The surface covered here is a patch of helices and neighbouring loops on an MmcQ/YjbR family DNA-binding protein from Nocardia; the sequence shown may be one domain of it. Acidic side chains cluster on one part of the patch, basic ones on another, with greasy residues among them. The binder is an antibody Fv. Its heavy-chain residues carry the prefix H: and its light-chain residues L:, while target residues have no prefix. Numbering runs sequentially along each chain, so it is not an antibody scheme.

Target: MAVIEDVSSLGTELERSYPVYVRGRLKFRVKQIVYVAFSLDETVMGFAFPKEERAALVAGEPHKFQLPSASDMRFNWIHADLAALDPTEARELVVDAWRMVVPQKLSRAYDLARPHGV

Starting design, the first running best: VH: EVQLVESGGGLVQPGRSLTLSCGASGFTFSDYSMHWVRQAPGKGLEWVSGIRFRYNLAGYADSVKGRFIISRDNAKNSLYLHMRSLTAEDTALYYCAKGIDYPSGYSSPIEYWGQGTLVTVSS VL: QSVLTQPPSVSAAPGQKVAISCSGSTSNIGSDDVSWYQQFPGTAPKLLLYDDDIRASGIPDRFSGSKSGTSATLGITGLQTGDEAVYFCSTSRKFQIRNLFGGGTKLTVL

Here is the predicted structure of the unmutated complex.
């Protein structure tokens, strides 16, 4: 069961990422691109996710993931209920959302600095 | 010493089904996207399908979409290709392949290839 | 018929250099990562370059890659008879698991 505190440090720690509050909602940005946003009650995480794959993700895991609002369907975006996620899973989703908004070489450099299993 | 060993190829009649398997070793299978690529005799390479390491998210070439299903079993270090409605155009050597990108990005260039298993679709 | 277009063949003498082109579109080469593969007869392909211009482990620096607009190029200098093979370009989609291959170019070293 994940809570916002399981992922909040990533908004600062990921390269080029910074957190902001907009109307009381925490968001993570790279430049002007929001790649993670939380609901006001901090129970729902919106995050960047490929729009070509999100219908399949929701169909396979409907207890965790929901499609975004109709107006947000044009963006690479999806919602998750934080309570339905493990903390490790929530952190992985945030990192993968960040990969979508940085150059691929930066995404690969992140992995090289963090060998798997360490 | 990455090893990818394909099996399940053979001679099959048009319209029939066939399942290919790939046993993987020498790397942490559950951390990598996996692919099938085929090569018809004397022809070039055609990417067939790929599957991500999380949530079983998959992609397919247009030529096989709706007929083929890729799947993986991380507990068995195994990759599968379930092929339905086979035609002569599916005749090829089918390679199992490992993506290069350990859990980074969404792109998955192929790094390692198996030796392939031959599928022949003929009446 | 391949979405990524390569010349069917190229040739040059030992010691010379060649460039192998891969032509695509804004929806593949223009936006995706380019890789190059070498295939000798009867063997599986081998990765040469990925991420447009990064050499795979063990690949000598006489192999190089570049990309401009909707076209990519594999450069090989100091040609050796052992370089005679078929070379494939490939694109890898950044935000969907999907790869494409070019039709291949047979390099002959005369």
């Amino acid at each position: 069961m994940a809570v916002i505190e399981d992922v909040s440090s990533l908004g600062t720690e990921l390269e080029r990422s910074y957190p902001v509050y907009v109307r009381g909602r925490l968001k993570f940005r790279v430049k002007q691109i929001v790649y993670v946003a939380f609901s006001l009650d901090e129970t729902v995480m919106g995050f960047a996710f490929p729009k070509e794959e999100r219908a399949a993700l929701v169909a396979g895991e409907p207890h965790k993931f929901q499609l975004p609002s109709a107006s947000d369907m044009r963006f690479n975006w999806i919602h998750a209920d934080l309570a339905a996620l493990d903390p490790t899973e929530a952190r992985e989703l945030v990192v993968d959302a960040w990969r979508m908004v940085v150059p691929q070489k930066l995404s690969r450099a992140y992995d090289l600095a963090r060998p798997h299993g360490v | 010493e990455v090893q990818l060993v394909e099996s399940g190829g053979g001679l099959v009649q048009p319209g029939r089904s066939l399942t290919l398997s790939c046993g993987a070793s020498g790397f942490t299978f559950s951390d990598y996207s996996m692919h099938w690529v085929r090569q018809a005799p004397g022809k070039g390479l055609e990417w067939v399908s790929g599957i991500r390491f999380r949530y079983n998210l998959a992609g397919y070439a247009d030529s096989v979409k709706g007929r083929f299903i890729i799947s993986r079993d991380n507990a068995k270090n195994s990759l599968y290709l379930h092929m339905r409605s086979l035609t002569a155009e599916d005749t090829a050597l089918y390679y199992c392949a490992k993506g290069i990108d350990y859990p980074s990005g969404y792109s998955s260039p192929i790094e390692y290839w198996g030796q392939g298993t031959l599928v022949t679709v003929s009446s | 018929q391949s979405v990524l277009t390569q010349p069917p063949s190229v040739s040059a003498a030992p010691g010379q250099k060649v460039a192998i082109s891969c032509s695509g579109s804004t929806s593949n080469i223009g936006s995706d990562d380019v890789s190059w593969y070498q295939q000798f007869p009867g063997t599986a392909p081998k990765l040469l370059l990925y991420d447009d211009d990064i050499r795979a482990s063990g690949i000598p620096d006489r192999f190089s890659g570049s990309k401009s607009g909707t076209s990519a190029t594999l450069g090989i200098t100091g040609l050796q008879t052992g370089d005679e093979a078929v070379y494939f370009c490939s694109t890898s989609r950044k935000f969907q698991i999907r790869n494409l291959f070019g039709g291949g170019t047979k390099l002959t070293v005369l």

The acids include Glu53, Glu89, Glu92 and Asp96, the bases Arg99, Arg108 and Arg114, and the greasy residues Phe49, Pro50, Leu57 and Met100. Structures and verdicts alike were computed, the verdicts from an estimate of interface quality; nothing was measured.

## Variant 1: H:Ser104Asp with L:Phe95Leu

H:Ser104, in CDR-H3, hydrogen-bonded to Asp111. L:Phe95, in CDR-L3, packed against Pro50 and Met100. Together the mutations were predicted to diminish binding, so the starting design stayed the running best. H:Asp104 now made only slight contact with Asp96, and L:Leu95 touched its neighbours lightly. L:Lys94 gained side-chain hydrogen bonds to the backbones of Arg99 and Val102, but L:Tyr50 lost its packing on Arg108. A likely factor was the new acid's position near target acids.

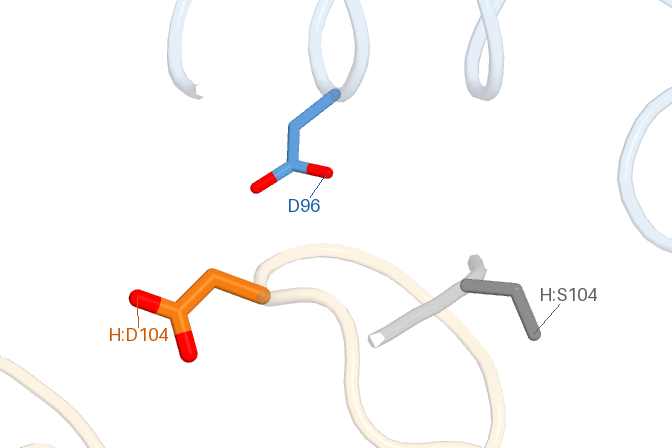
H:Ser104Asp beside Asp96, with the old binder laid onto the new pose: old side chain gray, new one orange, target residues blue. Only one of the repeated predictions is pictured each time, with dashes for its possible hydrogen bonds; the discussion ignores those that don't recur across predictions.

## Variant 2: H:Leu57Asp with H:Pro103Gly

H:Leu57, in CDR-H2, packed on Ala56 and Leu57 of the target. H:Pro103, in CDR-H3, lightly touched Asp96, Arg99 and Asp111. This pair was predicted to diminish binding strongly, and the running best was kept. The model gave no trustworthy placement, so there were no new contacts to interpret. One plausible reason is that a charged side chain suits a greasy spot poorly.

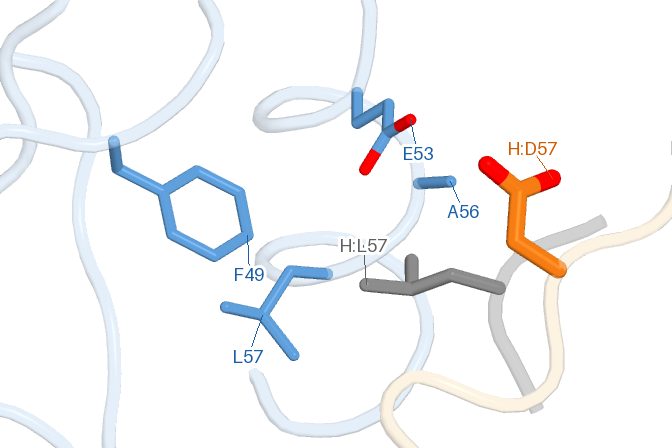
H:Leu57Asp near Phe49, Glu53, Ala56 and Leu57 of the target.

## Variant 3: H:Arg52Tyr with H:Tyr102Thr

H:Arg52, in CDR-H2, formed a salt bridge with Glu53, and H:Tyr102, in CDR-H3, packed on His116. A large drop in binding was predicted, leaving the running best unchanged. Again the pose was too uncertain to read. The loss of a positive charge opposite Glu53 may have contributed, though the pair cannot be separated.

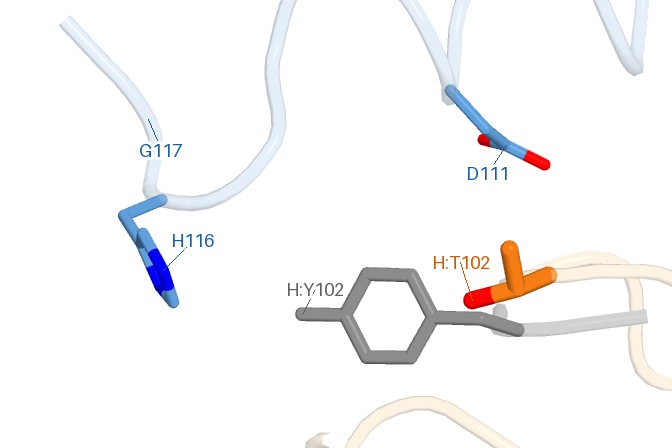
H:Tyr102Thr near Asp111, His116 and Gly117.

## Variant 4: H:Tyr55Arg with H:Tyr102Gly

H:Tyr55, in CDR-H2, packed on Leu57, Glu61 and Phe65 and hydrogen-bonded to Glu89. H:Tyr102 still packed on His116. The mutations were predicted to diminish binding strongly, and neither was carried forward. Yet H:Arg55 kept its packing on Leu57 and Phe65 and gained salt bridges with Glu61 and Glu89. H:Gly102 held no steady contact, while H:Pro103 packed on Asp111 and H:Tyr106 on Arg99. Glycine has no side chain to replace the lost ring, which may be part of the cost.

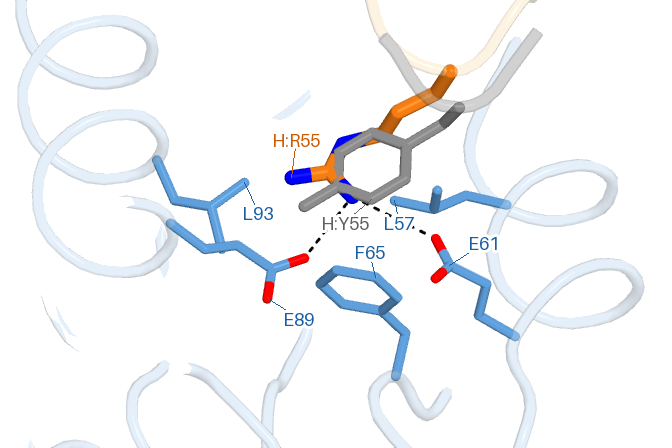
H:Tyr55Arg among Leu57, Glu61, Phe65, Glu89 and Leu93.

## Variant 5: H:Arg54Glu with L:Phe95Leu

H:Arg54, in CDR-H2, packed on Glu92 and formed salt bridges with Glu92 and Asp96. L:Phe95 packed on Pro50 and Met100, as before. Binding was predicted to diminish strongly, so the running best stood. No reliable pose emerged. The charge reversal probably mattered, since glutamate would be repelled by those acids.

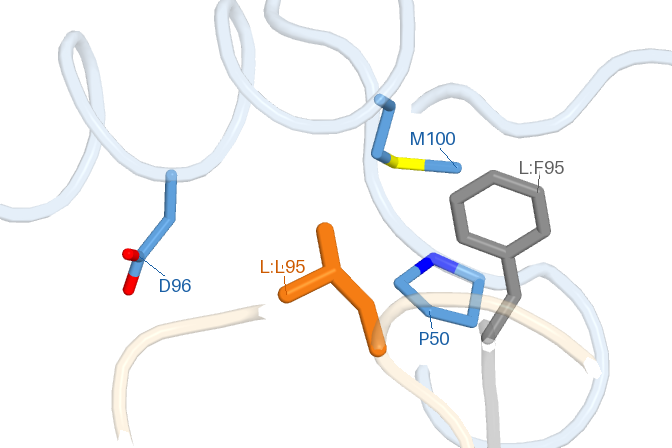
L:Phe95Leu near Pro50, Asp96 and Met100.

## Variant 6: H:Phe53Arg with L:Asp33Tyr

H:Phe53, in CDR-H2, had no steady target contact. L:Asp33, in CDR-L1, lightly touched Gln104 and Arg108. This pair was predicted to boost binding, and both mutations entered the running best. H:Arg53 reached Glu92 and Asp96, though only lightly, and L:Tyr33 packed on Gln104. H:Arg54 lost its salt bridge with Asp96. A positive charge near two acids is a reasonable partial explanation.

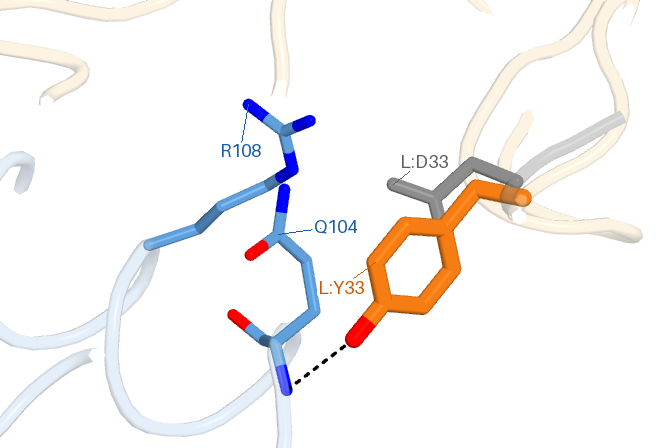
L:Asp33Tyr near Gln104 and Arg108.

## Variant 7: H:Arg53Met with H:Tyr106Phe

The newly acquired H:Arg53 lightly touched Glu92 and Asp96. H:Tyr106, in CDR-H3, packed on Phe49, Pro50, Asp96 and Met100. Together these mutations were predicted to diminish binding strongly, so H:Arg53 and H:Tyr106 remained. H:Met53 had no steady contact. H:Phe106 gave up Phe49 but added Arg99 to its remaining partners. Methionine cannot offer the lost positive charge, though such light contacts do not explain so large a drop.

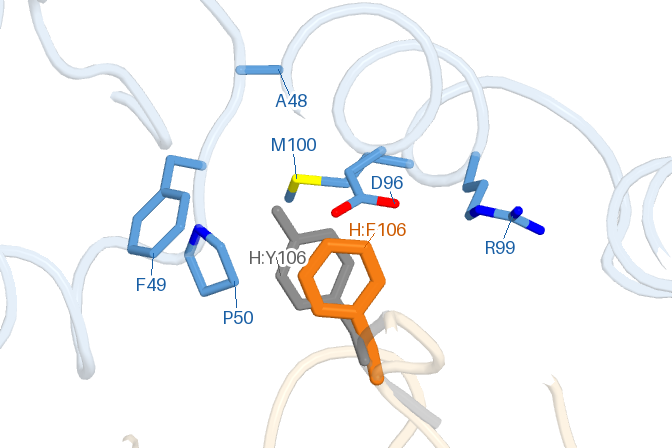
H:Tyr106Phe among Ala48, Phe49, Pro50, Asp96, Arg99 and Met100.

## Variant 8: H:Tyr102Trp with H:Gly105Gln

H:Tyr102 packed on His116, while H:Gly105, also in CDR-H3, had no steady contact in this running best. Predicted binding was essentially unchanged, and the mutations were not kept. H:Trp102 packed on both Arg114 and His116; H:Gln105 packed on Arg99 and hydrogen-bonded to Ser107 and Asp111 of the target. The contacts alone do not explain why these additions brought no predicted gain.

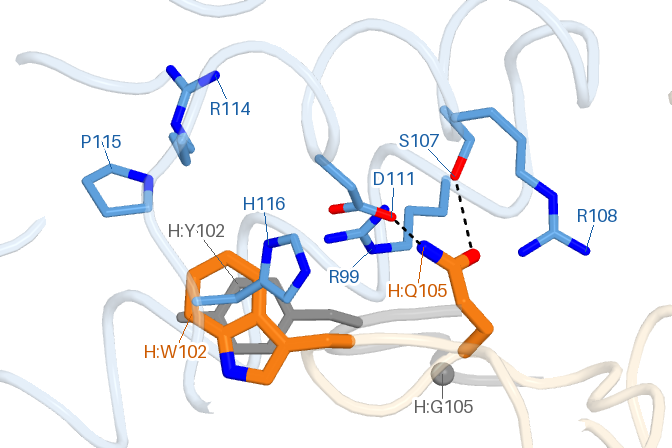
H:Tyr102Trp and H:Gly105Gln near Arg99, Ser107, Arg108, Asp111, Arg114, Pro115 and His116.

## Variant 9: H:Tyr106Arg with H:Ser107Arg

H:Tyr106 packed on Phe49, Pro50, Asp96 and Met100, and H:Ser107 lightly touched Gln104 and Arg108. A strong loss of binding was predicted, and the running best did not change. H:Arg106 kept Pro50 and formed a salt bridge with Glu53; H:Arg107 only grazed Gln104. H:Pro103 and H:Ser104 gained packing on Arg99 and Gln104, respectively. Elsewhere, H:Asp101 lost its salt bridge with Arg108, H:Tyr102 its packing on His116, and L:Tyr33 its packing on Gln104. Replacing an aromatic ring with a charged chain at a partly greasy site was probably unfavourable.

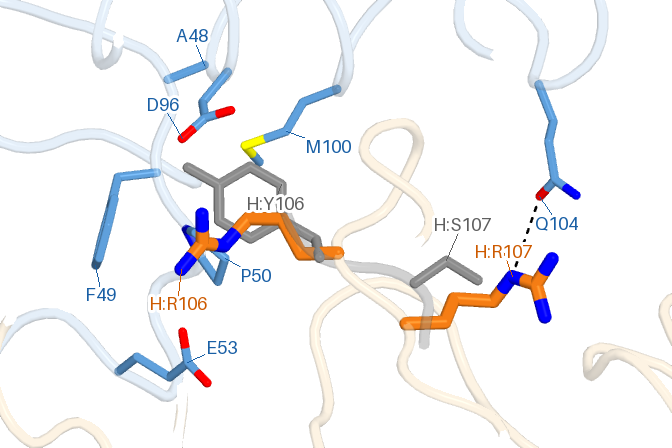
H:Tyr106Arg and H:Ser107Arg near Ala48, Phe49, Pro50, Glu53, Asp96, Met100 and Gln104.

## Variant 10: H:Ile100Arg with L:Tyr50Arg

H:Ile100, in CDR-H3, lightly touched Arg108, on which the framework residue L:Tyr50 packed. The two arginines were predicted to diminish binding, and the running best was retained. H:Arg100 found no steady partner, L:Arg50 lay close to Arg108, and H:Asp101 lost its salt bridge with that same residue. Repulsion between like charges is the likeliest contributor.

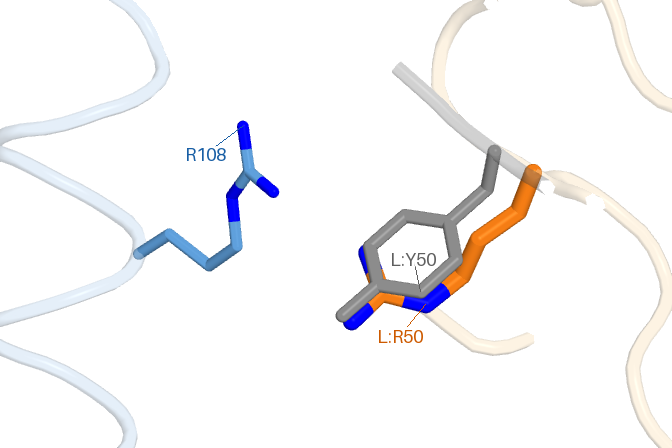
L:Tyr50Arg beside Arg108.

## Variant 11: H:Asp101Glu with H:Tyr106His

H:Asp101, in CDR-H3, packed on Arg108 and formed a salt bridge with it. H:Tyr106 packed on Phe49, Pro50, Asp96 and Met100. No real change in binding was predicted, so the running best was left alone. H:Glu101 lost steady contact, and H:His106 packed only on Pro50 and Met100. Histidine is still aromatic, which may have helped, but the thinner contacts do not account for the unchanged prediction.

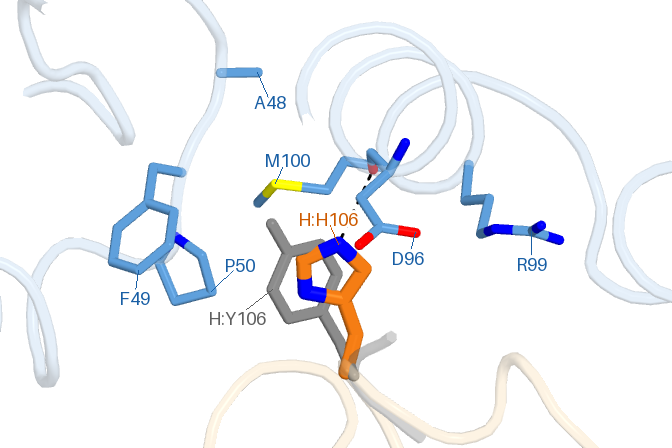
H:Tyr106His among Ala48, Phe49, Pro50, Asp96, Arg99 and Met100.

## Variant 12: H:Pro103Tyr with H:Tyr106Phe

H:Pro103 lightly touched Asp96, Arg99 and Asp111, and H:Tyr106 had the same packing as before. These mutations were predicted to boost binding and joined the running best. H:Tyr103 packed on Arg114, while H:Phe106 packed on Pro50, Asp96, Arg99 and Met100. H:Arg54 also packed on Glu89, and the H:Tyr102 side chain hydrogen-bonded to the backbone of Pro115. The larger aromatic surface at H:103 may have helped, but the pair shares the credit.

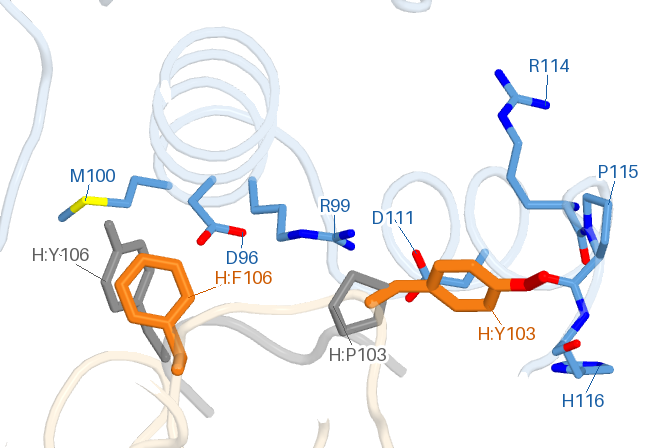
H:Tyr106Phe and H:Pro103Tyr near Asp96, Arg99, Met100, Asp111, Arg114, Pro115 and His116.

## Variant 13: H:Arg52Tyr with L:Phe95Trp

H:Arg52 held its salt bridge with Glu53, and L:Phe95 packed on Arg99 and Met100. The pair was predicted to diminish binding and was set aside. H:Tyr52 hydrogen-bonded to Glu53, and L:Trp95 added Pro50 to its packing partners. H:Arg54 shifted from Glu89 towards Glu92 and Asp96, while H:Tyr55 exchanged Glu61 for Phe49. Losing the charge pairing with Glu53 is a plausible cost.

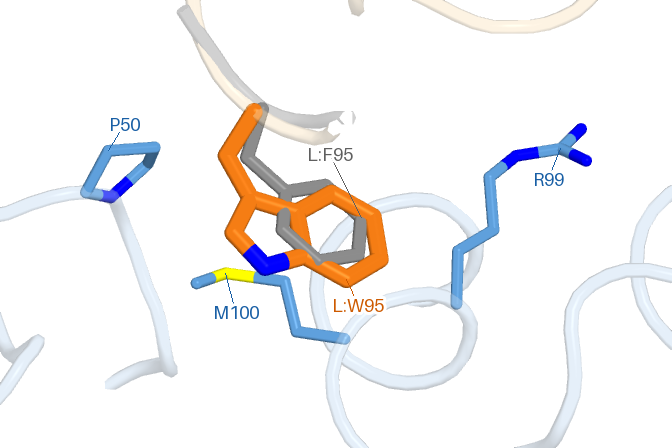
L:Phe95Trp near Pro50, Arg99 and Met100.

## Variant 14: H:Phe27Leu with L:Phe95Ile

H:Phe27, in CDR-H1, had no steady target contact; L:Phe95 packed on Arg99 and Met100. Binding was predicted to diminish, and the running best survived. H:Leu27 lightly touched Val118, but L:Ile95 packed only on Met100. The L:Lys94 side chain gained hydrogen bonds to the backbones of Arg99 and Val102. H:Tyr102 lost its bond to the Pro115 backbone, and L:Gln96 its packing on Glu52. Isoleucine's smaller, non-aromatic side chain probably filled the L:95 site less well.

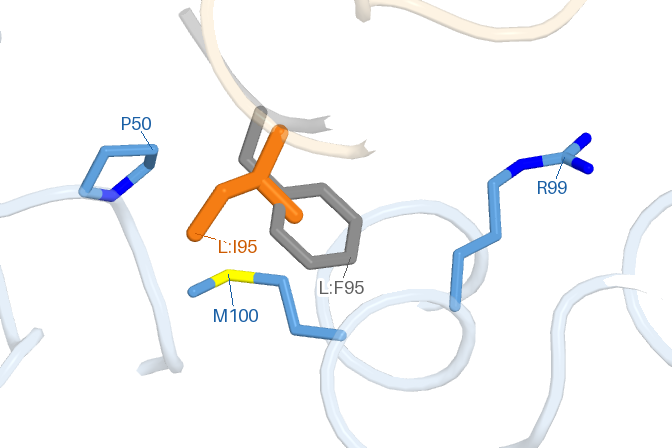
L:Phe95Ile near Pro50, Arg99 and Met100.

## Variant 15: H:Gly105Ser with L:Lys94Arg

The backbone of H:Gly105 hydrogen-bonded to Asp96, while L:Lys94, in CDR-L3, had no steady contact. Predicted binding stayed about level, and the mutations were not adopted. H:Ser105 kept the backbone bond and added one from its side chain to Asp96. The L:Arg94 side chain bonded to the backbones of Arg99 and Val102 and to Gln104, on which it also packed. L:Gln96 lost its packing on Glu52. New polar bonds often replace bonds to water, which may explain the lack of net gain.

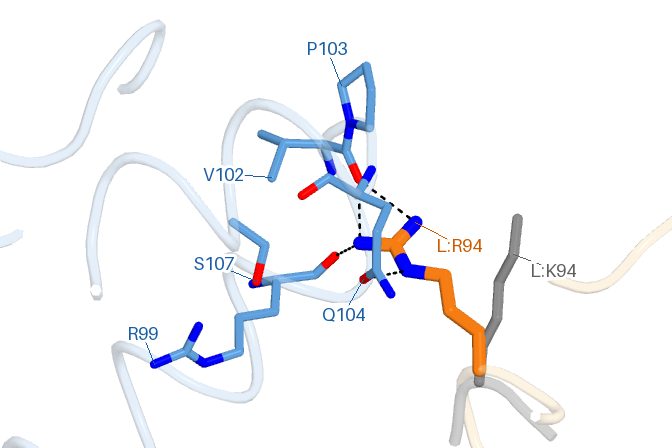
L:Lys94Arg near Arg99, Val102, Pro103, Gln104 and Ser107.

## The best design and what this target wants

The best design was the one reached in variant 12, carrying H:Phe53Arg, L:Asp33Tyr, H:Pro103Tyr and H:Tyr106Phe. Its binding was predicted to be far stronger than the starting design's.

Final design: VH: EVQLVESGGGLVQPGRSLTLSCGASGFTFSDYSMHWVRQAPGKGLEWVSGIRRRYNLAGYADSVKGRFIISRDNAKNSLYLHMRSLTAEDTALYYCAKGIDYYSGFSSPIEYWGQGTLVTVSS VL: QSVLTQPPSVSAAPGQKVAISCSGSTSNIGSDYVSWYQQFPGTAPKLLLYDDDIRASGIPDRFSGSKSGTSATLGITGLQTGDEAVYFCSTSRKFQIRNLFGGGTKLTVL

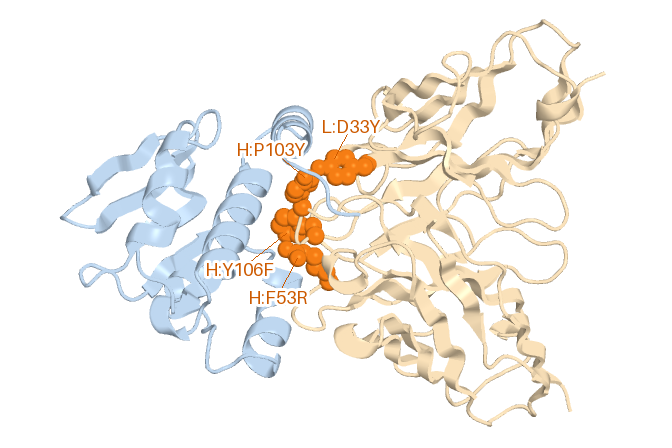
The whole final complex, with the target pale blue, the binder pale orange and the side chains that differ from the start shown as orange spheres.

On the acidic side, the predictions favored arginine at H:52, H:53 and H:54, facing Glu53, Glu89 and Glu92. Tyrosine at H:52 fell short twice, and methionine at H:53 and glutamate at H:54 each appeared in a losing pair. Nearby, they favored tyrosine at H:55 and leucine at H:57, by the target's Leu57; an acid at H:57 looked risky.

Around Pro50 and Met100, aromatic side chains suited H:106 and L:95. At H:106, phenylalanine appeared in both a losing and a winning pair, histidine was neutral, and arginine accompanied a large loss. At L:95, leucine, isoleucine and tryptophan all came with losses, so phenylalanine remained the favored choice.

Towards Arg108, Arg114 and His116, the predictions favored aromatics at L:50, H:102 and H:103. Arginine at L:50 risked repulsion, and threonine or glycine at H:102 accompanied large losses, whereas tryptophan was tolerated. H:Asp101 and L:Asp51 supplied matching negative charge, though glutamate at H:101 made no predicted difference. H:105 tolerated glutamine and serine without benefit.

Because every variant paired two mutations, these single-position preferences remain provisional. The broad pattern is to place positive charge by the acids, aromatic rings by the greasy center and basic edge, and no like charges face to face. Extra contacts alone did not guarantee a better prediction.